The target is the bacterial tRNA(fMet)-specific endonuclease VapC.

Target sequence: MGIVSRIAGRKAYLDVNVFIYALEGFPEFDGVLEELFAAIDKAAVKAVTSELSLAEALIKPFQTGNVQHQAVYDFAIRNRKAFEVVPVSRSILVEAARLCATTGLKLPDAIHVTTALQSGCSVFLTNDEGIKHPGLERILLSEFAKP

Starting binder sequence: MEEKKEKIKREKEKMEGLLEFVEDVLKEYPDNEDLSELYNLIKEFLENAEKEDEEGQKKIPSLKEKILKELDKVDEVIDEYIRRRMRRRRKKNQ

Predicted starting complex, target first:
């Protein structure tokens, strides 16, 4: 079963590893990510992430002085017709704090989960086994990894 | 004054990174007119940012606006470039 079929027409939240794997080259994920981004490009899948994902993606390129990766992530993590990058609003921060208090999630993860929920996502694409919420179906990218 | 110079320095660094990326895409799509235009606009931005004179600084806001508009036109070709890279990496691992 492919990733698009698994999403089954639902809005999907993408955590930062989706972008890192696609842009920095992780061959085991290239097949699933090619399918996913092709579907987003033709609006067969609607996807969401947070502006926090941009910050997370930029840390290593800033540390290493990799100006090309800095530009590539800034380009890739932009609003498009079927892809929304949501600001970290005050409402998201308040609800993320509540989620941290009740579930033990770390604050960055809580911001992502809250952003997904407030954006109407019911699917959360990640490789972090620690991200769980009853309102989201967590799909691990490793489930689609191919040698 | 120092704050303005720091902002310009960061904008230059961002455009330098973008220029490098666009150059790589152009190597695979050399006939794409929108990529070529984007490349030229970024080069013109960097040239005017280096001059530090009044005439060059007046052009920067217009160049930034043109670059942003041209970036919207190249979404498809850049996305195809990224997917093509993924396909090449898969074949090497087979």
């Amino acid at each position: 079963m492919g990733i698009v079929s698994r999403i089954a027409g639902r809005k999907a939240y993408l955590d930062v590893n989706v972008f890192i794997y696609a842009l920095e080259g992780f061959p085991e994920f290239d097949g699933v990510l090619e399918e996913l981004f092709a579907a987003i490009d033709k609006a067969a899948v609607k996807a969401v992430t947070s502006e926090l994902s941009l910050a997370e993606a930029l840390i290593k390129p800033f540390q290493t002085g990799n100006v090309q990766h800095q530009a590539v992530y800034d380009f890739a993590i932009r609003n498009r017709k079927a892809f929304e990058v949501v600001p970290v609003s005050r409402s998201i921060l308040v609800e993320a704090a509540r989620l941290c208090a009740t579930t033990g999630l770390k604050l960055p993860d809580a911001i992502h989960v809250t952003t997904a929920l407030q954006s109407g996502c019911s699917v959360f694409l990640t490789n972090d086994e620690g991200i769980k919420h009853p309102g989201l179906e967590r799909i691990l990218l490793s489930e689609f990894a191919k040698p | 004054m120092e704050e303005k110079k720091e902002k310009i320095k960061r904008e230059k660094e961002k455009m330098e990174g973008l220029l490098e990326f666009v150059e790589d895409v152009l190597k695979e799509y050399p006939d794409n007119e929108d990529l070529s235009e984007l490349y030229n606009l970024i080069k013109e931005f960097l040239e005017n940012a280096e001059k530090e004179d009044e005439e060059g600084q007046k052009k920067i806001p217009s160049l930034k606006e043109k670059i942003l508009k041209e970036l919207d036109k190249v979404d498809e070709v850049i996305d195809e470039y990224i997917r093509r890279r993924m396909r090449r990496r898969r074949k090497k691992n087979q």

Every structure and change in binding described here is a computed prediction, not a measurement.

## Trial 1: Lys14, Ile78 and Arg85

Q: Does the binder bind better with arginine in place of Lys14, leucine in place of Ile78 and tyrosine in place of Arg85?

A: No, it is predicted to bind worse. In the starting design, these residues respectively form a salt bridge with target Asp74, rest against target Phe75 and hydrogen-bond to target Leu23's backbone. The variant has no reliable pose, and no single substitution can be blamed.

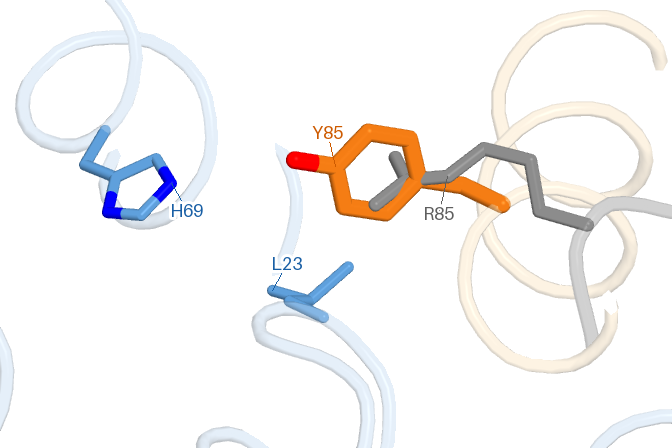
Tyrosine in place of Arg85, overlaid on the earlier pose, with the old side chain gray, the new one orange and target Leu23 and His69 blue. In every panel, a dashed line is a polar contact in that particular model; the text follows the consensus of the predictions, so the two can differ.

## Trial 2: Lys14

Q: Is leucine in place of Lys14 likely to make the binder stickier?

A: No, likely less sticky. Leucine cannot pair with target Asp74, and losing that salt bridge from the binder's first helix may explain why the pose becomes uncertain.

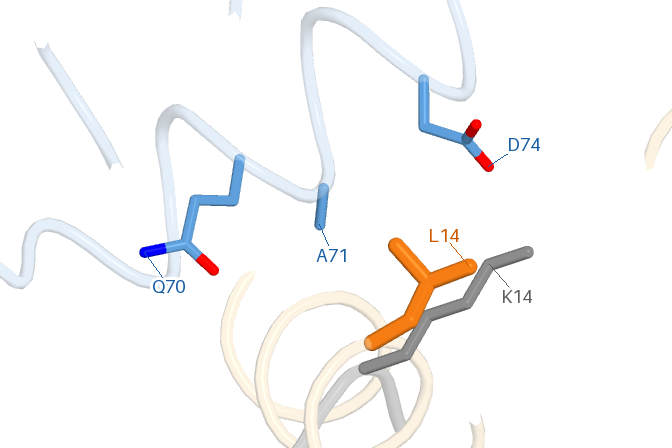
Leucine in place of Lys14, with target Gln70, Ala71 and Asp74.

## Trial 3: Glu2

Q: How does serine in place of Glu2 affect the bound state?

A: Its predicted stability is essentially unaltered. Neither side chain, at the tip of the binder's first helix, keeps hold of the target.

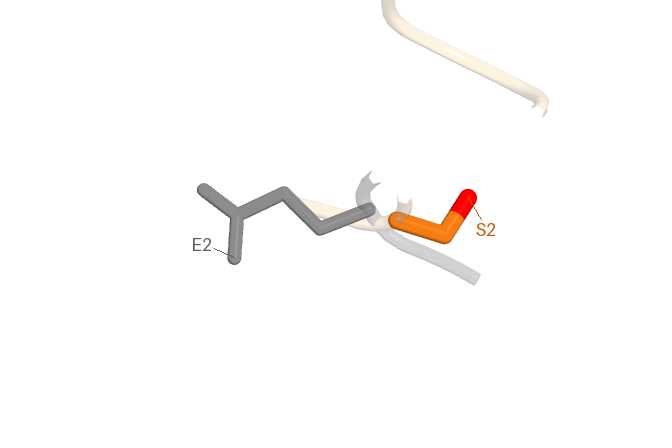
Serine in place of Glu2, the old binder overlaid on the new pose, with no target residue nearby.

## Trial 4: Lys14, Phe21 and Asp75

Q: Does binding improve with alanine in place of Lys14, tyrosine in place of Phe21 and glutamate in place of Asp75?

A: No, predicted binding is far worse. Alanine cannot bridge to target Asp74, tyrosine adds a hydroxyl to the ring touching target Val72, and glutamate lengthens the salt-bridge partner of target Arg78. No convincing pose emerges to separate their effects.

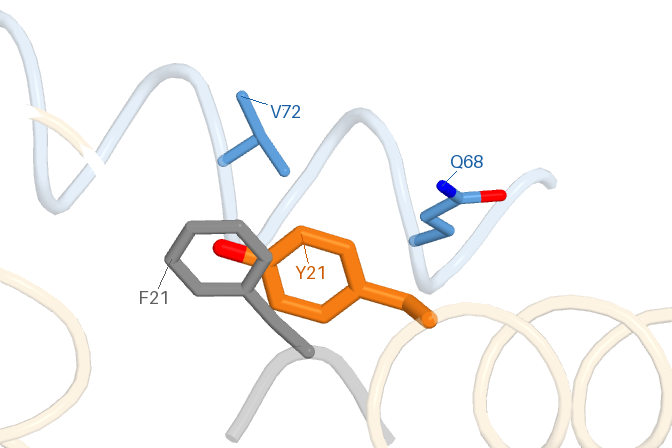
Tyrosine in place of Phe21, with target Gln68 and Val72.

## Trial 5: Ile82

Q: Is valine in place of Ile82 likely to make the binder stickier?

A: No, likely unchanged. In the binder's third helix, isoleucine touches target Leu23, while the shorter valine meets target Ala76. Binder Arg89 and Arg90 also gain contacts, but the rearrangement brings no clear benefit.

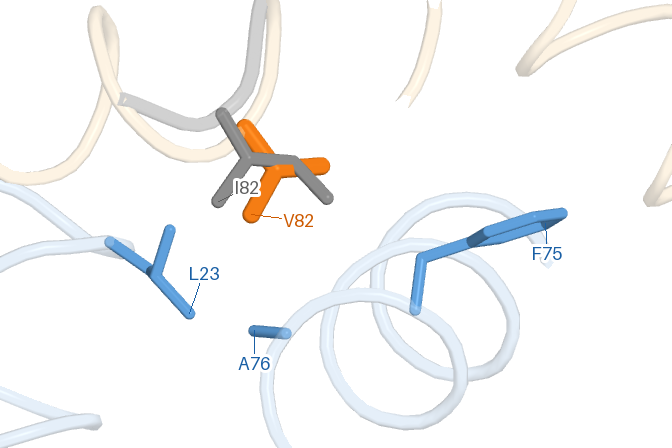
Valine in place of Ile82, the old binder overlaid on the new pose, with target Leu23, Phe75 and Ala76.

## Trial 6: Arg85

Q: What does phenylalanine in place of Arg85 do to the bound state?

A: It leaves predicted stability about the same. The hydrogen bond to target Leu23's backbone gives way to ring packing against target Gln68 and Val72. The pose shifts, and binder Asp75 and Asp79 make new polar contacts with target Arg78. Gains and losses may cancel.

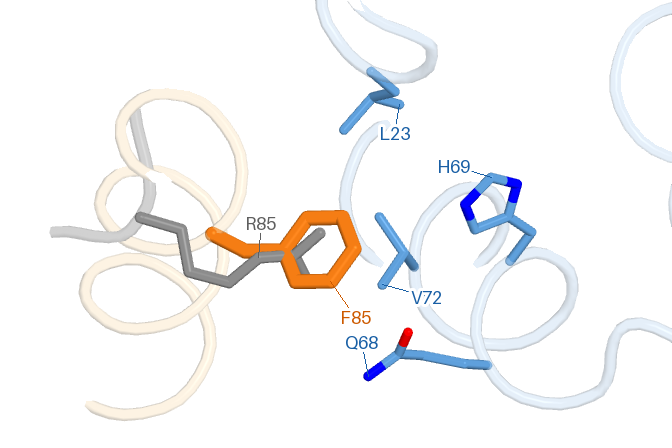
Phenylalanine in place of Arg85, the old binder overlaid on the new pose, with target Leu23, Gln68, His69 and Val72.

## Trial 7: Lys14

Q: Does the binder bind better with valine in place of Lys14?

A: No, it is predicted to bind far worse, with no dependable pose. Like leucine, valine offers target Asp74 no charge. Its branching near the backbone also suits helices poorly, which could explain the larger drop.

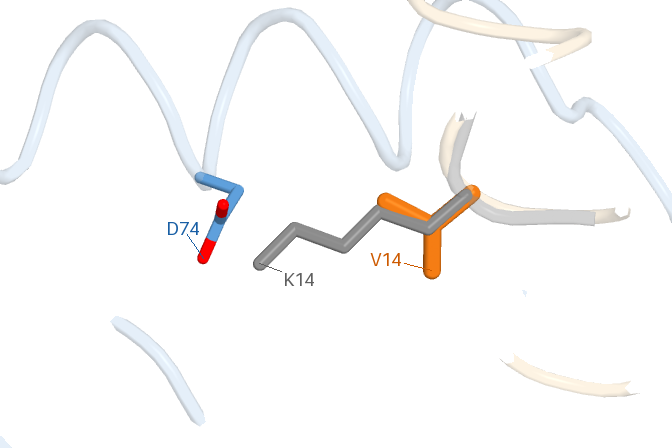
Valine in place of Lys14, overlaid on the earlier pose, with target Asp74.

## Trial 8: Asp79

Q: Is arginine in place of Asp79 likely to make the binder stickier?

A: Yes, likely far stickier, and this variant becomes the current lead. The aspartate, in the binder's third helix, forms a salt bridge with target Arg80 but sits near the similarly negative target Asp41. Arginine lies against target Asp41, Phe75 and Arg80. Removing the repulsion between acids and adding packing apparently outweigh both the lost bridge and the new positive charge beside Arg80.

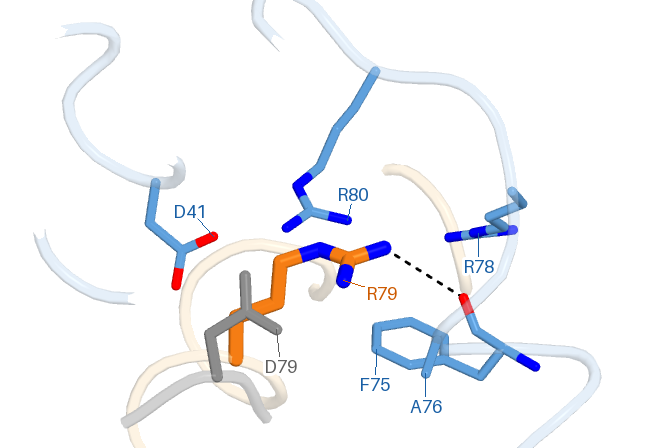
Arginine in place of Asp79, with target Asp41, Phe75, Ala76, Arg78 and Arg80.

## Trial 9: Asp24, Met86 and Arg89

Q: How does the bound state respond to tyrosine in place of Asp24, isoleucine in place of Met86 and asparagine in place of Arg89?

A: It is predicted to be greatly destabilised. In the current lead, Asp24 hydrogen-bonds to target Gln68, and Met86 nestles among target Ala22, Asp30, Leu33 and Glu34. Binder Arg89 reaches target Ala22's backbone, touches Gly25 and pairs with Asp30. Isoleucine and asparagine may be too short to stand in, but the pose is uncertain and any of the three substitutions could be responsible.

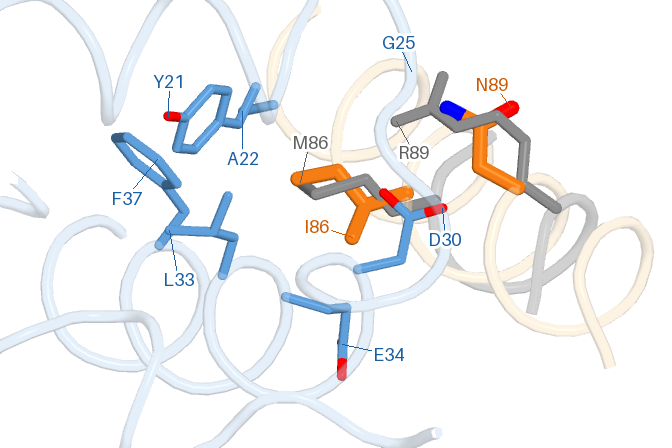
Asparagine in place of Arg89 and isoleucine in place of Met86, overlaid on the earlier pose, with target residues including Ala22, Asp30, Leu33 and Glu34.

## Trial 10: Phe21, Leu71 and Gln94

Q: Does binding improve with alanine in place of Phe21, tryptophan in place of Leu71 and aspartate in place of Gln94?

A: No, predicted binding is far worse, and the binder docks differently. Its Phe21 covers target Val72 and Phe75, whereas alanine touches target Gln68. Tryptophan keeps leucine's contact with target Phe75 and adds Val72, while binder position 94 makes no lasting contact either way. Reshuffled bulk over this hydrophobic patch is a plausible cause.

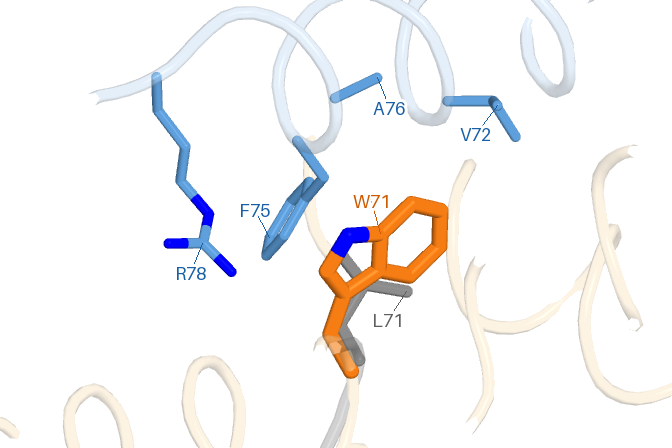
Tryptophan in place of Leu71, the old binder overlaid on the new pose, with target Val72, Phe75, Ala76 and Arg78.

## Trial 11: Ser36

Q: Is lysine in place of Ser36 likely to make the binder stickier?

A: No, likely unchanged. This position in the binder's second helix has no consistent target partner, with or without the charge.

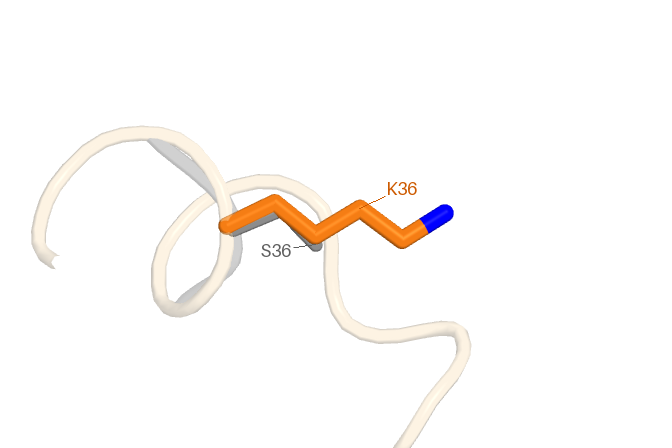
Lysine in place of Ser36, with no target residue nearby.

## Trial 12: Glu13, Glu20 and Ile82

Q: What is the impact on the bound state of glutamine in place of Glu13, methionine in place of Glu20 and leucine in place of Ile82?

A: It is predicted to be stabilised, and all three carry forward into the current lead. The partners stay the same: binder position 13 grazes target Val67, position 20 rests on target Gln68, and position 82 meets target Leu23 and Phe75. Binder Met86 trades target Asp30 for Phe37. Shedding two negative charges or refining the hydrophobic fit might help, but the contacts single out no cause.

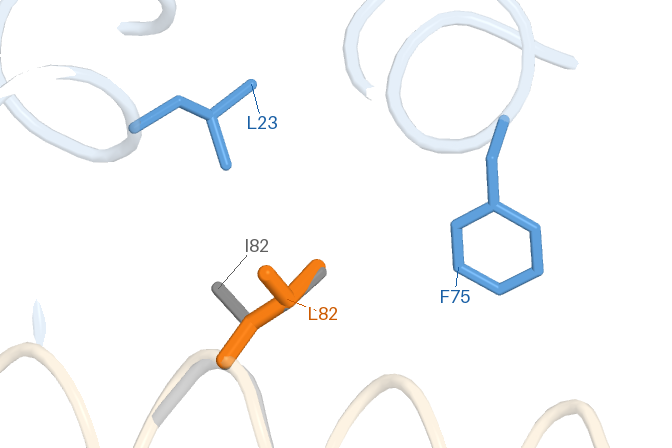
Leucine in place of Ile82, with target Leu23 and Phe75.

## Trial 13: Leu71, Arg79 and Arg87

Q: Does the binder bind better with tryptophan in place of Leu71, histidine in place of Arg79 and tyrosine in place of Arg87?

A: No, it is predicted to bind far worse. Tryptophan keeps target Phe75 but loses Arg78. Histidine hydrogen-bonds to target Arg80, yet gives up arginine's contact with target Asp41 and its hydrogen bond to Phe75's backbone. Tyrosine touches target Glu34 without the former salt bridge. Binder Asp72 also loses its bridge to target Arg78, and binder Asp75 and Leu82 leave target Phe75. These losses probably add up, though each substitution's share is unknown.

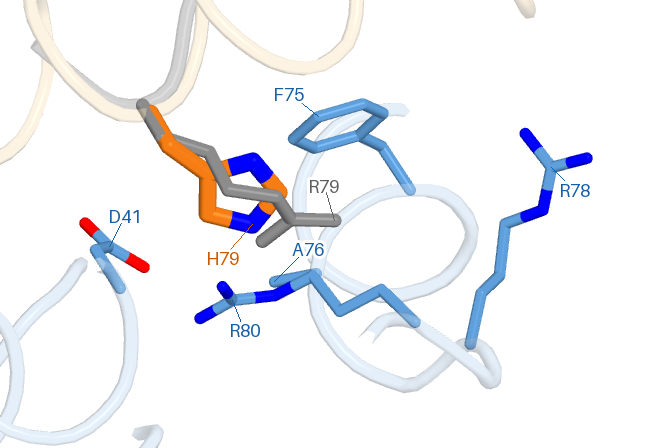
Histidine in place of Arg79, with target Asp41, Phe75, Ala76, Arg78 and Arg80.

## Trial 14: Arg83

Q: Is alanine in place of Arg83 likely to make the binder stickier?

A: No, likely less sticky. The arginine lies against target Ala38 and forms a salt bridge with target Asp41, while alanine merely brushes target Glu34. Binder Arg79 and Leu82 also lose interactions with target Phe75, suggesting that Arg83 helps seat this stretch of helix.

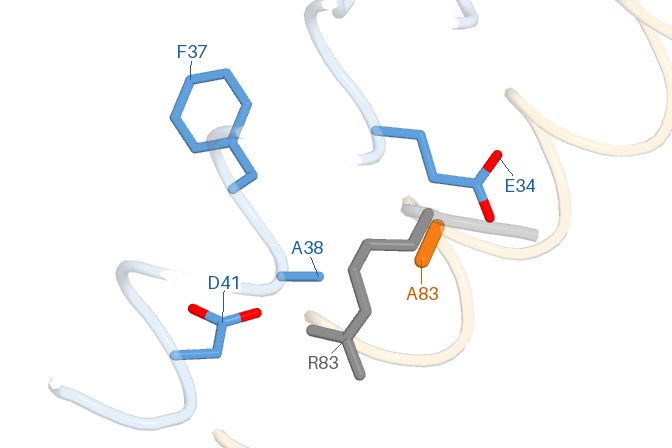
Alanine in place of Arg83, with target Glu34, Phe37, Ala38 and Asp41.

## Trial 15: Glu28

Q: How does valine in place of Glu28 affect the bound state?

A: Its predicted stability is about the same, so the current lead stands. Neither residue holds the target. Binder Met86 switches from target Phe37 back to Asp30, suggesting that this exchange matters little.

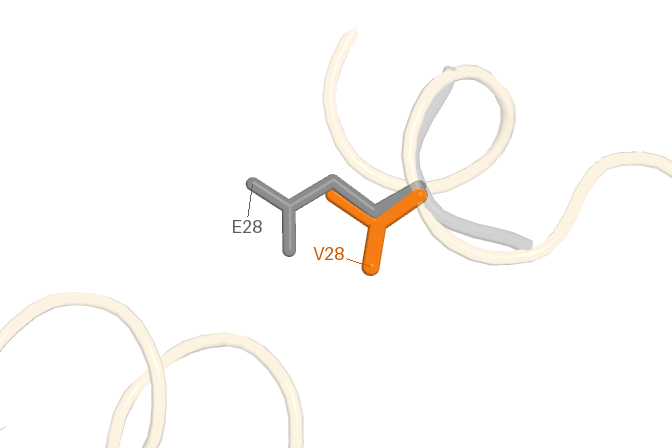
Valine in place of Glu28, with no target residue nearby.

## The overall best design

The best design comes from trial 12 and carries Gln13, Met20, Arg79 and Leu82. It has a confidently modelled interface and is predicted to bind far better than the starting design.

Final binder sequence: MEEKKEKIKREKQKMEGLLMFVEDVLKEYPDNEDLSELYNLIKEFLENAEKEDEEGQKKIPSLKEKILKELDKVDEVIREYLRRRMRRRRKKNQ

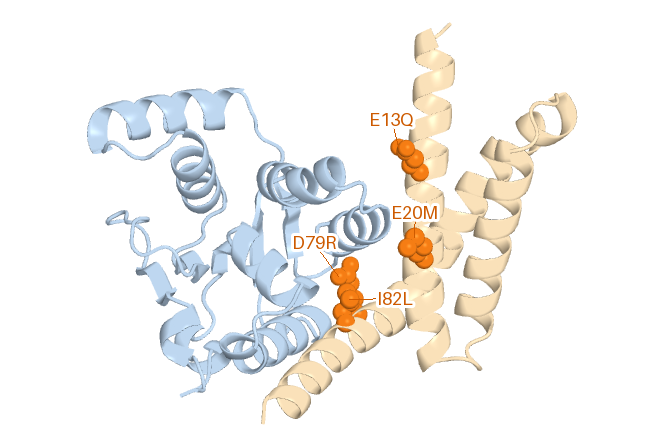
The final complex, with the target pale blue, the binder pale orange and side chains differing from the start as orange spheres.

## What this target wants

The predictions favor hydrophobic cover over target Leu23, Val72 and Phe75, supplied by binder Phe21, Leu71, Ile78 and Leu82. Binder Met86 fills a neighbouring patch by target Ala22, Leu33 and Phe37, while binder Met20 and Asp24 meet target Gln68.

Around that packing, they favor long, positive side chains facing the target's acids. Arginine at binder position 79, beside target Asp41, gives the clearest gain. Binder Arg83, Arg87 and Arg89 pair with target Asp41, Glu34 and Asp30 respectively, and binder Asp72 complements target Arg78. Lysine is the safest choice at binder position 14, although its original salt bridge is not among the final design's steady contacts.

The predictions argue against aspartate at binder position 79, alanine at 83, and leucine or valine at 14. Tryptophan at 71 is suspect, but appears only alongside other substitutions. Positions 82 and 85 tolerate some variation, and the substitutions tried at 2, 28 and 36, which make no steady contact, bring no predicted benefit.